Sequential replacements in a minibinder against a nuclear transport factor 2 family protein from Christiangramia

The target was a nuclear transport factor 2 family protein from Christiangramia, and the binder was a minibinder of 67 residues.

Target sequence: MKKAILIIFSMFLFISCNKANKEDSTVRYTQDSDEISTLKTVIQNYEKGEWDQYRSHFSDTVKMYYNSREAMNIDAVVAMHQENNAALSSYEFPDAKDEFEMVVTDADETWVNFWGEWQGTIAENDSTVYIPVHITARFEDGKIVEEHLYFDNSGITQALTKLEETRTKAQDSLK

Starting binder sequence: MDEFEEMVRRFARRIFEFWKRTRNPAFLEYFIYAFRQFLYNMVEDPERFERLWDLFNRLLEQLIAAE

Predicted starting complex, target first:
């Protein structure tokens, strides 16, 4: 008991000293990691509609923030993706501007950042919508425990609203 | 030379490139907010934070001015 306390104090002092100089002994920014590979897989699962595999990369208690300060849980996010994607003939993040990086913070948290462009084609009229997207995801023990998405959703929202108006007019004309 | 300086330069360029595609001021605000939150979570030393934040704002300003 007392020996364990002494060891903890010694390790704490050593860690503090190293951080003060440059955090020099730690590689804290990289473009190649297992966590990056996991986020790449998550995006592929999304693109292919593989929702069981998609879910498997997230903790059961993940907090997911989609253009919002209010979190959604994984079930709500999957339902949202399925609903939004039902009107699309394709939805993907093409390689052209994809960029991944991993950062370890001063608090020893692991975050992966993604920059890409979402491209979705509306099945009914073959219109393609282009949306730049930024994702930042915090990892613990190989799973995503917190995720933030930032994007301008106005174009896809307008396109989906127009489709609903068209469907309503078509239904009325059958009466 | 701060080890995160390359990351700051990439964020500023990416935010600028994405803004140019949309020309939406609210979208620019979203990305600036995202970077500030990210940097705040990444760096505990207030002086290091301010140097990196200043670098970001200077780079973004330079990119916009050269537009």
């Amino acid at each position: 008991m007392k020996k364990a306390i002494l060891i903890i104090f010694s390790m704490f002092l050593f860690i503090s000293c190293n951080k003060a100089n440059k955090e020099d002994s730690t590689v804290r920014y990289t473009q190649d990691s297992d966590e990056i590979s996991t986020l790449k897989t998550v995006i592929q699962n999304y693109e292919k509609g593989e929702w069981d595999q998609y879910r498997s990369h997230f903790s059961d208690t993940v907090k997911m923030y989609y253009n919002s300060r209010e979190a959604m849980n994984i079930d709500a996010v999957v339902a949202m993706h399925q609903e939004n994607n039902a009107a699309l003939s394709s939805y993907e993040f093409p390689d052209a501007k994809d960029e991944f990086e991993m950062v370890v913070t001063d608090a020893d948290e692991t975050w992966v950042n993604f920059w890409g462009e979402w491209q979705g084609t509306i099945a009914e009229n073959d219109s393609t919508v282009y949306i730049p997207v930024h994702i930042t995801a915090r990892f613990e023990d190989g799973k995503i425990v917190e995720e933030h998405l930032y994007f301008d959703n106005s174009g896809i929202t307008q396109a989906l609203t127009k489709l609903e108006e068209t469907r309503t007019k078509a239904q009325d004309s059958l009466k | 030379m701060d080890e995160f300086e390359e990351m700051v330069r990439r964020f500023a360029r990416r935010i600028f490139e994405f803004w140019k595609r949309t020309r939406n001021p609210a979208f620019l605000e979203y990305f600036i907010y995202a970077f500030r939150q990210f940097l705040y979570n990444m760096v505990e030393d207030p002086e290091r934070f301010e140097r990196l934040w200043d670098l970001f704002n200077r780079l973004l300003e330079q990119l916009i001015a050269a537009e």

The site lay mostly on the strands of the target, with contributions from neighbouring loops. It combined three kinds of surface. An acidic patch was formed by Glu99 and Glu101, with Glu117 further along. A largely nonpolar and aromatic area included Val103, Trp111, Trp115, Pro132 and Tyr150. At the edges were loop residues of opposite charge, Arg28 and Asp106. The starting binder met this surface with three helices. Helix 1 set arginines against the acidic patch and phenylalanines against Trp115, helix 2 covered the nonpolar area, and Arg48 on helix 3 paired with Asp106. The structures were computed, and the changes in binding were likewise read from a structure prediction model's confidence in each interface; nothing was measured. Each variant was compared with the best design so far, called the baseline, which at first was the starting binder.

The first variant carried two replacements, Phe4→Leu and Asp45→Lys. Phe4, at the start of helix 1, lay against Arg28 and Val103 of the target, while Asp45, in the loop before helix 3, made only marginal contact with the target's Asp106. In this double variant, recognition of the target was predicted to be poorer than in the baseline, which was kept. Neither new side chain was placed reliably by the model, so the contacts do not explain the loss. Leucine is smaller than phenylalanine and lacks its ring, which may have weakened the cover over Val103, but the two replacements were not separated.

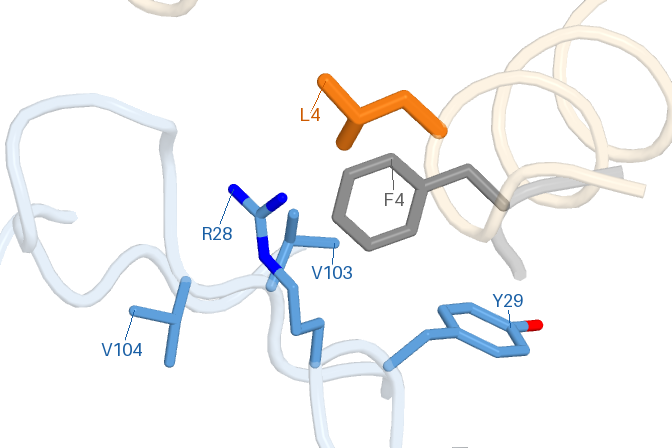
Close-up of Phe4→Leu, with the old side chain in gray, the new one in orange and target residues Arg28, Tyr29, Val103 and Val104 in blue. In every panel, a dashed line is a polar contact in that particular model; the discussion ignores those that don't recur across predictions.

The next variant was Phe11→Arg, in the middle of helix 1. Phe11 packed against Asn113, Trp115 and His134 of the target. With Phe11→Arg, the predicted hold of the binder on the target was about unchanged, and the baseline was retained. The arginine formed a salt bridge with Glu101 and still lay against Trp115, but the contacts with Asn113 and His134 were gone, and Phe38 of the binder also lost its contact with Asn113. A plausible reading is that the new charge pairing roughly offset the lost aromatic packing.

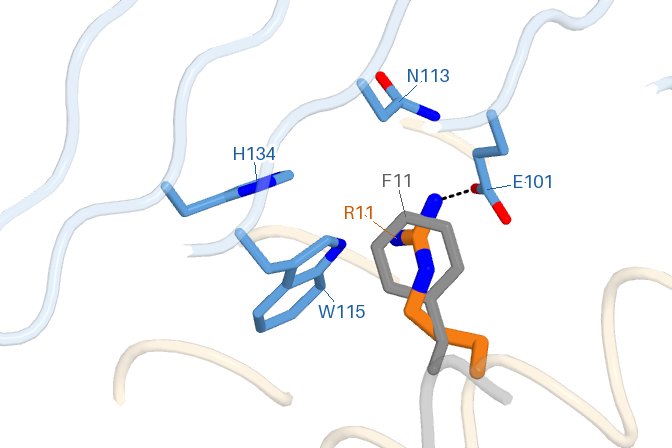
Close-up of Phe11→Arg, with target residues Glu101, Asn113, Trp115 and His134.

Two replacements on helix 1 were then made together, Arg10→Lys and Arg14→Lys. Arg10 formed salt bridges with Glu99 and Glu101, a hydrogen bond with Tyr29 and a contact with Gln31. Arg14 formed a salt bridge with Glu99 and packed on Trp115. The double variant, binder against the target, was a large predicted improvement on the baseline, and both lysines were carried forward. Lys10 kept the two salt bridges but lost the contacts with Tyr29 and Gln31; Lys14 kept its salt bridge and its place on Trp115. Elsewhere, Thr22 of the binder exchanged packing on Pro132 for a hydrogen bond with Asp152, Phe38 again lost Asn113, and Arg21 no longer sat close to the like-charged Lys97 of the target. The positive charge suited the acidic patch in either form. Why lysine should be preferred is not evident from the contacts, and the pair cannot be divided into separate contributions.

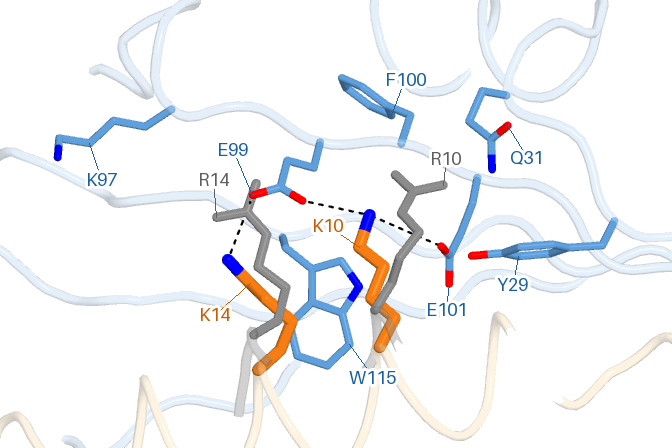
Close-up of Arg10→Lys and Arg14→Lys, with target residues Tyr29, Gln31, Lys97, Glu99, Phe100, Glu101 and Trp115.

Ala34→Ser was tried on helix 2, where the small Ala34 lay against Tyr150 of the target. Applied to the baseline, this replacement was predicted to disfavor binding strongly, and Ala34 was kept. Ser34 still touched Tyr150, but Phe31 of the binder lost its contact with Trp115. Serine adds a polar hydroxyl group in a mostly nonpolar setting, which may have carried a cost, although one lost contact is thin evidence for so large an effect.

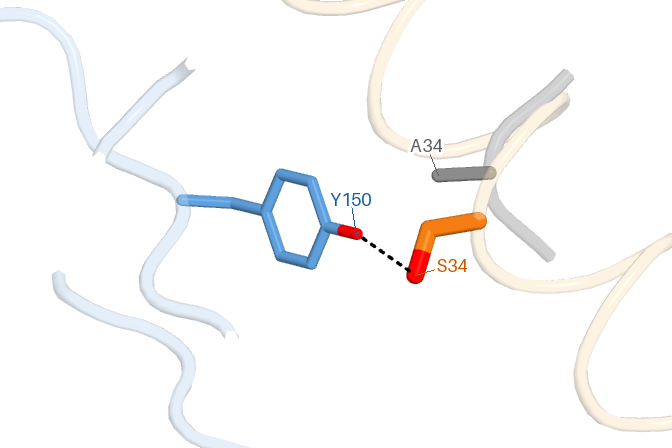
Close-up of Ala34→Ser, with target residue Tyr150.

Position 11 was revisited with Phe11→Leu. In the baseline, now with both lysines, Phe11 still packed on Asn113, Trp115 and His134. In the Phe11→Leu variant, recognition of the target was predicted to be far poorer than in the baseline, so the phenylalanine stayed. The leucine was not placed with confidence, and its contacts could not be read. Leucine offers neither the aromatic ring of phenylalanine nor the charge with which arginine had reached Glu101, and this may be why it fared worse than either.

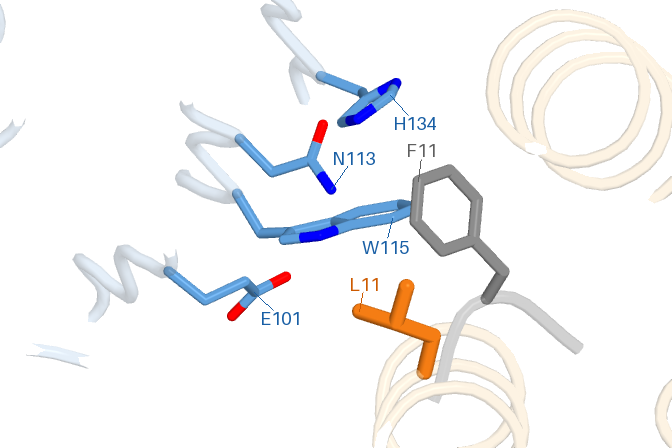
Close-up of Phe11→Leu, with target residues Glu101, Asn113, Trp115 and His134.

Glu17→Arg lay further along helix 1, at a residue with no steady contact with the target. With Glu17→Arg, the predicted hold of the binder on the target loosened greatly, and Glu17 was retained. Arg17 formed a salt bridge with Glu99, yet Lys10 lost its salt bridges with both Glu99 and Glu101. The hydrogen bond between Thr22 and Asp152 also disappeared, and Arg21 again came close to Lys97. It seems likely that the added arginine competed for an acidic residue already in use, so that one salt bridge was gained at the expense of two.

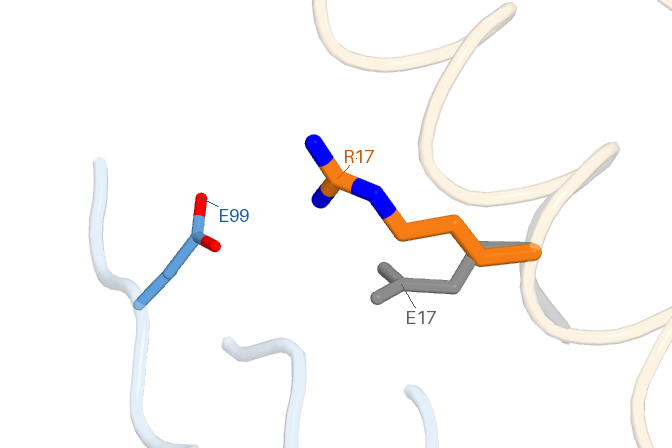
Close-up of Glu17→Arg beside target residue Glu99, with the old binder laid onto the new pose.

A further variant joined Glu3→Trp with Phe11→Leu. Glu3, in the loop before helix 1, packed on Arg28 of the target and formed a salt bridge with it; Phe11 had the contacts already described. The double variant, binder against the target, was a large predicted regression from the baseline, and neither replacement was kept. Neither new side chain was placed reliably. Phe11→Leu alone had already been strongly unfavorable against this same baseline, so the effect of Glu3→Trp remains unknown, although tryptophan cannot supply the negative charge that paired with Arg28.

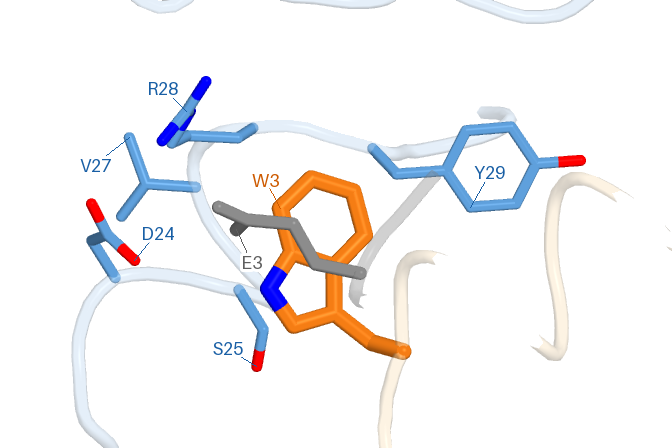
Close-up of Glu3→Trp, with target residues Asp24, Ser25, Val27, Arg28 and Tyr29.

Lys10→Glu reversed the charge at a residue that formed salt bridges with Glu99 and Glu101. Applied to the baseline, it was predicted to disfavor binding strongly, and Lys10 was kept. The model gave no reliable position for the glutamate. The likely reason is nonetheless simple: a negative side chain facing two negative residues would be repelled, whereas both arginine and lysine had paired with them.

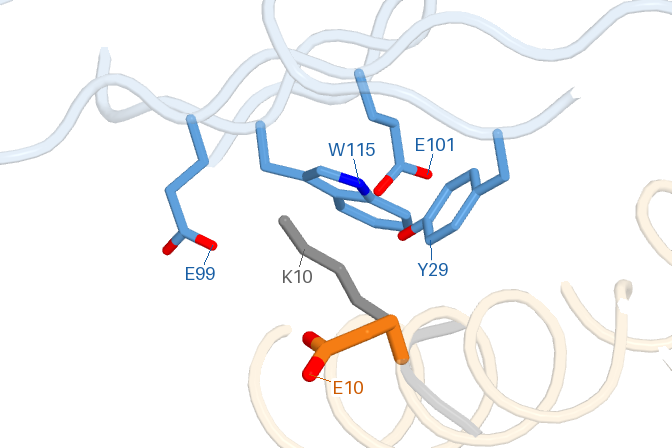
Close-up of Lys10→Glu, laid onto the earlier design's pose, with target residues Tyr29, Glu99, Glu101 and Trp115.

Glu3→Asp and Phe27→Ile were tested together. Glu3 paired with Arg28, and Phe27, near the start of helix 2, packed on Phe151 and Asp152 of the target. In this double variant, recognition of the target was predicted to be far poorer than in the baseline, which stood unchanged. Asp3 preserved both the packing and the salt bridge with Arg28, while Ile27 touched Asp152 but no longer Phe151. Lys14 gained packing on Glu99 and Tyr30 a hydrogen bond with Asn67, but Thr22 lost its hydrogen bond with Asp152 and Phe31 its contact with His134. The missing aromatic contact at Phe151 is a possible cause, but the replacements were not tried separately.

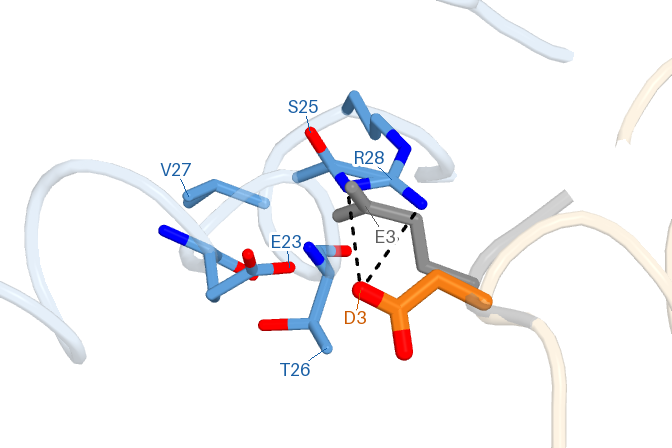
Close-up of Glu3→Asp, with target residues Glu23, Ser25, Thr26, Val27 and Arg28.

Met42→Ala lay near the end of helix 2. Met42 packed on Val103 and Thr105, and its backbone was hydrogen bonded to the backbone of Asp106. With Met42→Ala, the predicted hold of the binder on the target tightened, and Ala42 joined the two lysines in the baseline. The alanine kept the contact with Thr105 and the backbone hydrogen bond but gave up Val103, which was now contacted by Phe38. Asn41 also gained a hydrogen bond with Glu109. The smaller side chain may have left room for Phe38 to settle on Val103.

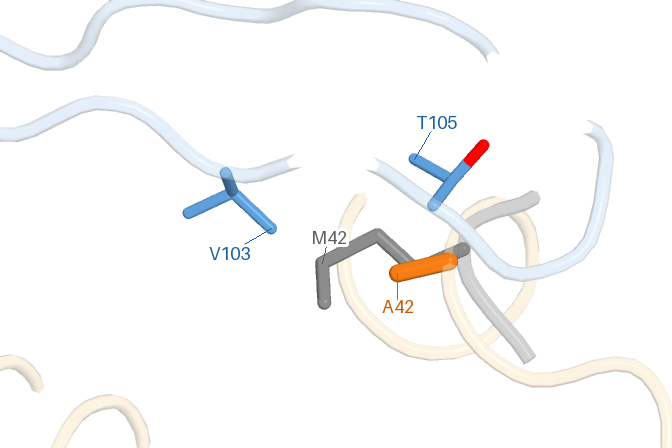
Close-up of Met42→Ala, with target residues Val103 and Thr105.

Phe38→Leu was made at the centre of this same region of helix 2, where Phe38 packed on Val103, Trp111 and Asn113. The variant, binder against the target, was a large predicted regression from the baseline, and Phe38 was retained. Leu38 made only slight contact with Asn113, and the hydrogen bond between Asn41 and Glu109 was lost; a new contact between Ile15 and Trp115 did not compensate. Leucine is smaller and has no aromatic ring, and probably could not cover the surface that phenylalanine had filled.

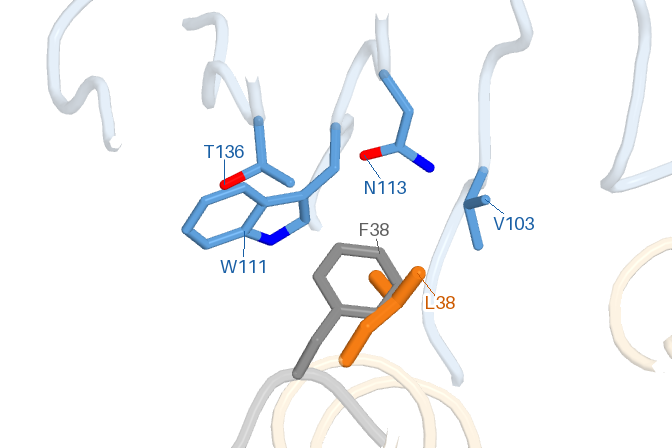
Close-up of Phe38→Leu, with target residues Val103, Trp111, Asn113 and Thr136.

Glu17→Arg was then combined with Asn41→Met. Glu17 again had no steady contact with the target, and Asn41 was hydrogen bonded to Glu109. Applied to the baseline, the pair was predicted to disfavor binding, and both original residues stayed. Arg17 once more paired with Glu99 while Lys10 lost both of its salt bridges. Met41 packed on Thr105 and Trp111 in place of the hydrogen bond, and Phe31 gained contacts with Pro132 and Val133. The disturbance around Lys10 resembled that seen with Glu17→Arg alone and may account for the loss, but the share due to Met41 was not isolated.

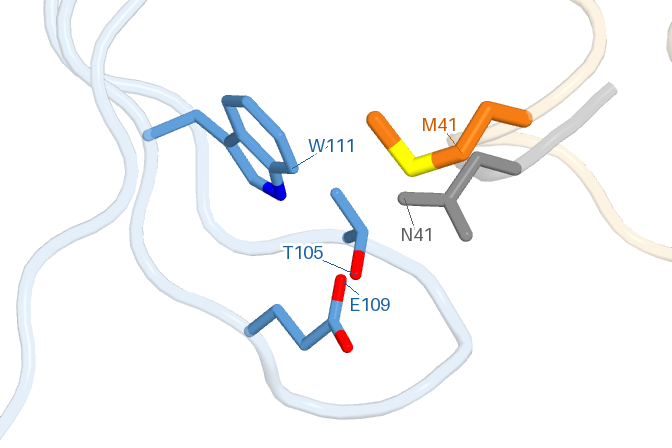
Close-up of Asn41→Met, with target residues Thr105, Glu109 and Trp111.

Phe31→Leu was placed in the middle of helix 2, where Phe31 packed on His134 and Tyr150. In the Phe31→Leu variant, recognition of the target was predicted to be improved over the baseline, and Leu31 was carried forward. The leucine itself made only slight contact with Tyr150, but Ile15 of the binder gained packing on Trp115. The smaller side chain may have eased crowding nearby; the direct contacts alone would not have suggested a gain.

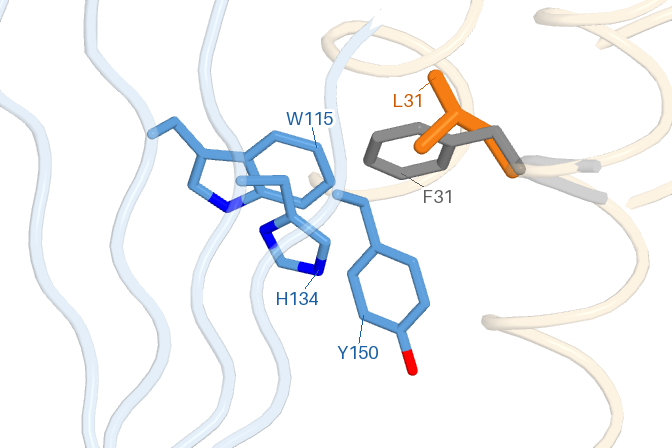
Close-up of Phe31→Leu, with target residues Trp115, His134 and Tyr150.

Two conservative replacements on helix 1 followed, Glu6→Asp and Met7→Leu. Glu6 packed on Tyr29, and Met7 on Tyr29 and Val103. With both in place, the predicted hold of the binder on the target was about unchanged, and the baseline was not altered. Asp6 and Leu7 kept all of these contacts, and only a contact between Phe38 and Thr136 was lost. The new residues resembled the old in charge and polarity, which probably explains the small effect.

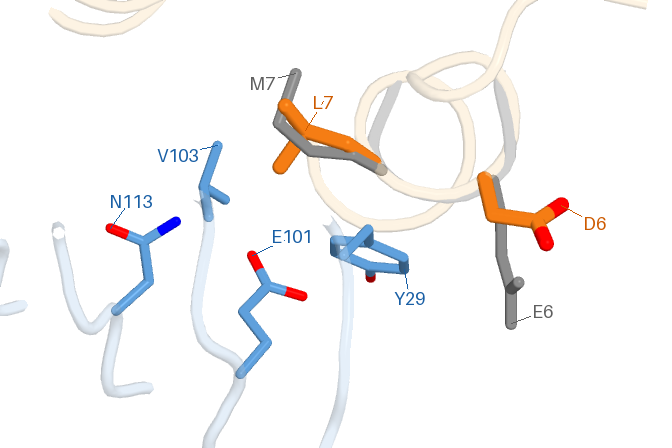
Close-up of Met7→Leu and Glu6→Asp, with target residues Tyr29, Glu101, Val103 and Asn113.

Glu44→Asn was tried in the loop after helix 2. Glu44 packed on Asp106 and held it through a backbone hydrogen bond, although its negative side chain sat close to the like charge of that residue. The variant, binder against the target, showed about no predicted change from the baseline, and Glu44 remained. Asn44 kept the packing and the backbone hydrogen bond and removed the like charge. That this brought no clear benefit suggests the repulsion had been weak.

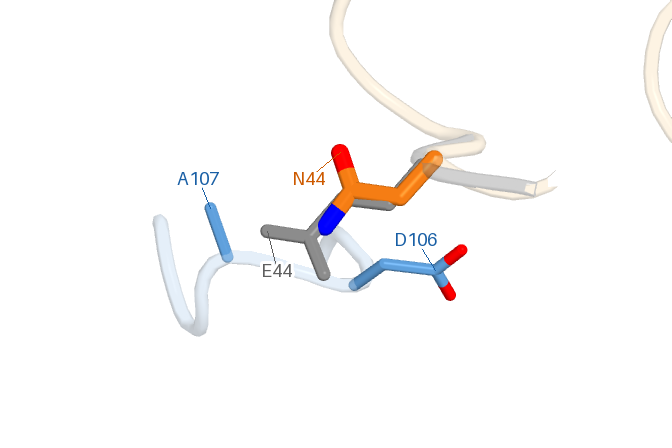
Close-up of Glu44→Asn, with target residues Asp106 and Ala107.

Tyr30→Val was made on helix 2, where Tyr30 formed a hydrogen bond with Asn67 and packed on Asn67 and Tyr150. Applied to the baseline, it was predicted to be about binding-neutral, and Tyr30 was kept. Val30 had no hydrogen bond to offer and only grazed Tyr150. The contacts alone would have suggested a loss, so the near-neutral result is unexplained; the tyrosine's contacts may simply have contributed little.

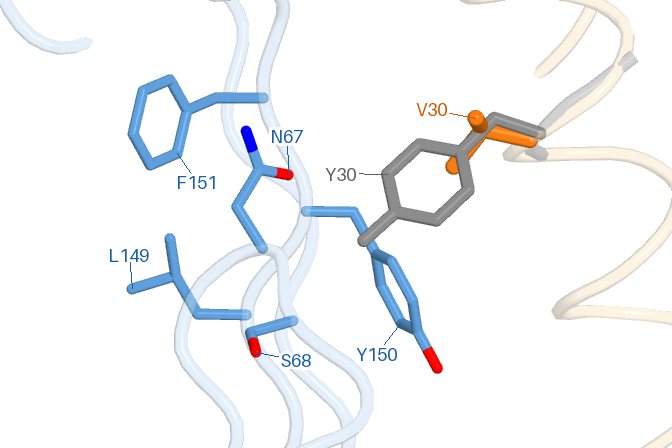
Close-up of Tyr30→Val, with target residues Asn67, Ser68, Leu149, Tyr150 and Phe151.

The best design overall was therefore the starting binder with Arg10→Lys, Arg14→Lys, Met42→Ala and Phe31→Leu, and it was predicted to bind far better than the starting binder.

Final binder sequence: MDEFEEMVRKFARKIFEFWKRTRNPAFLEYLIYAFRQFLYNAVEDPERFERLWDLFNRLLEQLIAAE

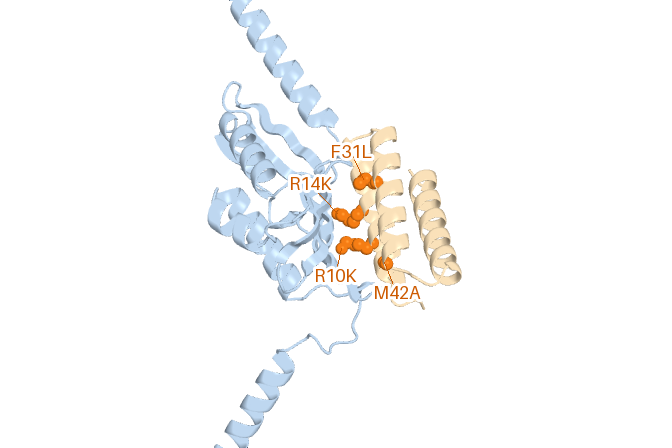
The whole final complex, with the target in pale blue, the binder in pale orange and the side chains that differ from the starting binder shown as orange spheres.

Taken together, the predictions favored a binder that matched each part of this target with a particular kind of side chain. Facing Glu99 and Glu101, positions 10 and 14 called for positive charge, with lysine preferred to arginine when both were exchanged together; a glutamate at position 10 was strongly disfavored. More positive charge was not automatically better, since arginine at position 17 appeared to draw Glu99 away from Lys10. Against Trp115 and its neighbours, position 11 favored phenylalanine over leucine, while arginine was about equal to it only in the starting binder, before the lysines were present. Position 38 needed the full size of phenylalanine over Val103, Trp111 and Asn113. Large side chains were not favored everywhere on helix 2: alanine was preferred to methionine at position 42 and leucine to phenylalanine at position 31, while position 34 favored alanine over the polar serine. Positions 30 and 44 tolerated the single replacements tried, as did positions 6 and 7 when changed together. The evidence was weaker at positions 3, 4, 27, 41 and 45, which were changed only in combination; keeping a negative residue opposite Arg28 and an aromatic one beside Phe151 is sensible but unproven. The predictions thus advise against negative charge facing the acidic patch, extra arginines that compete for it, and the loss of the aromatic rings at positions 11 and 38.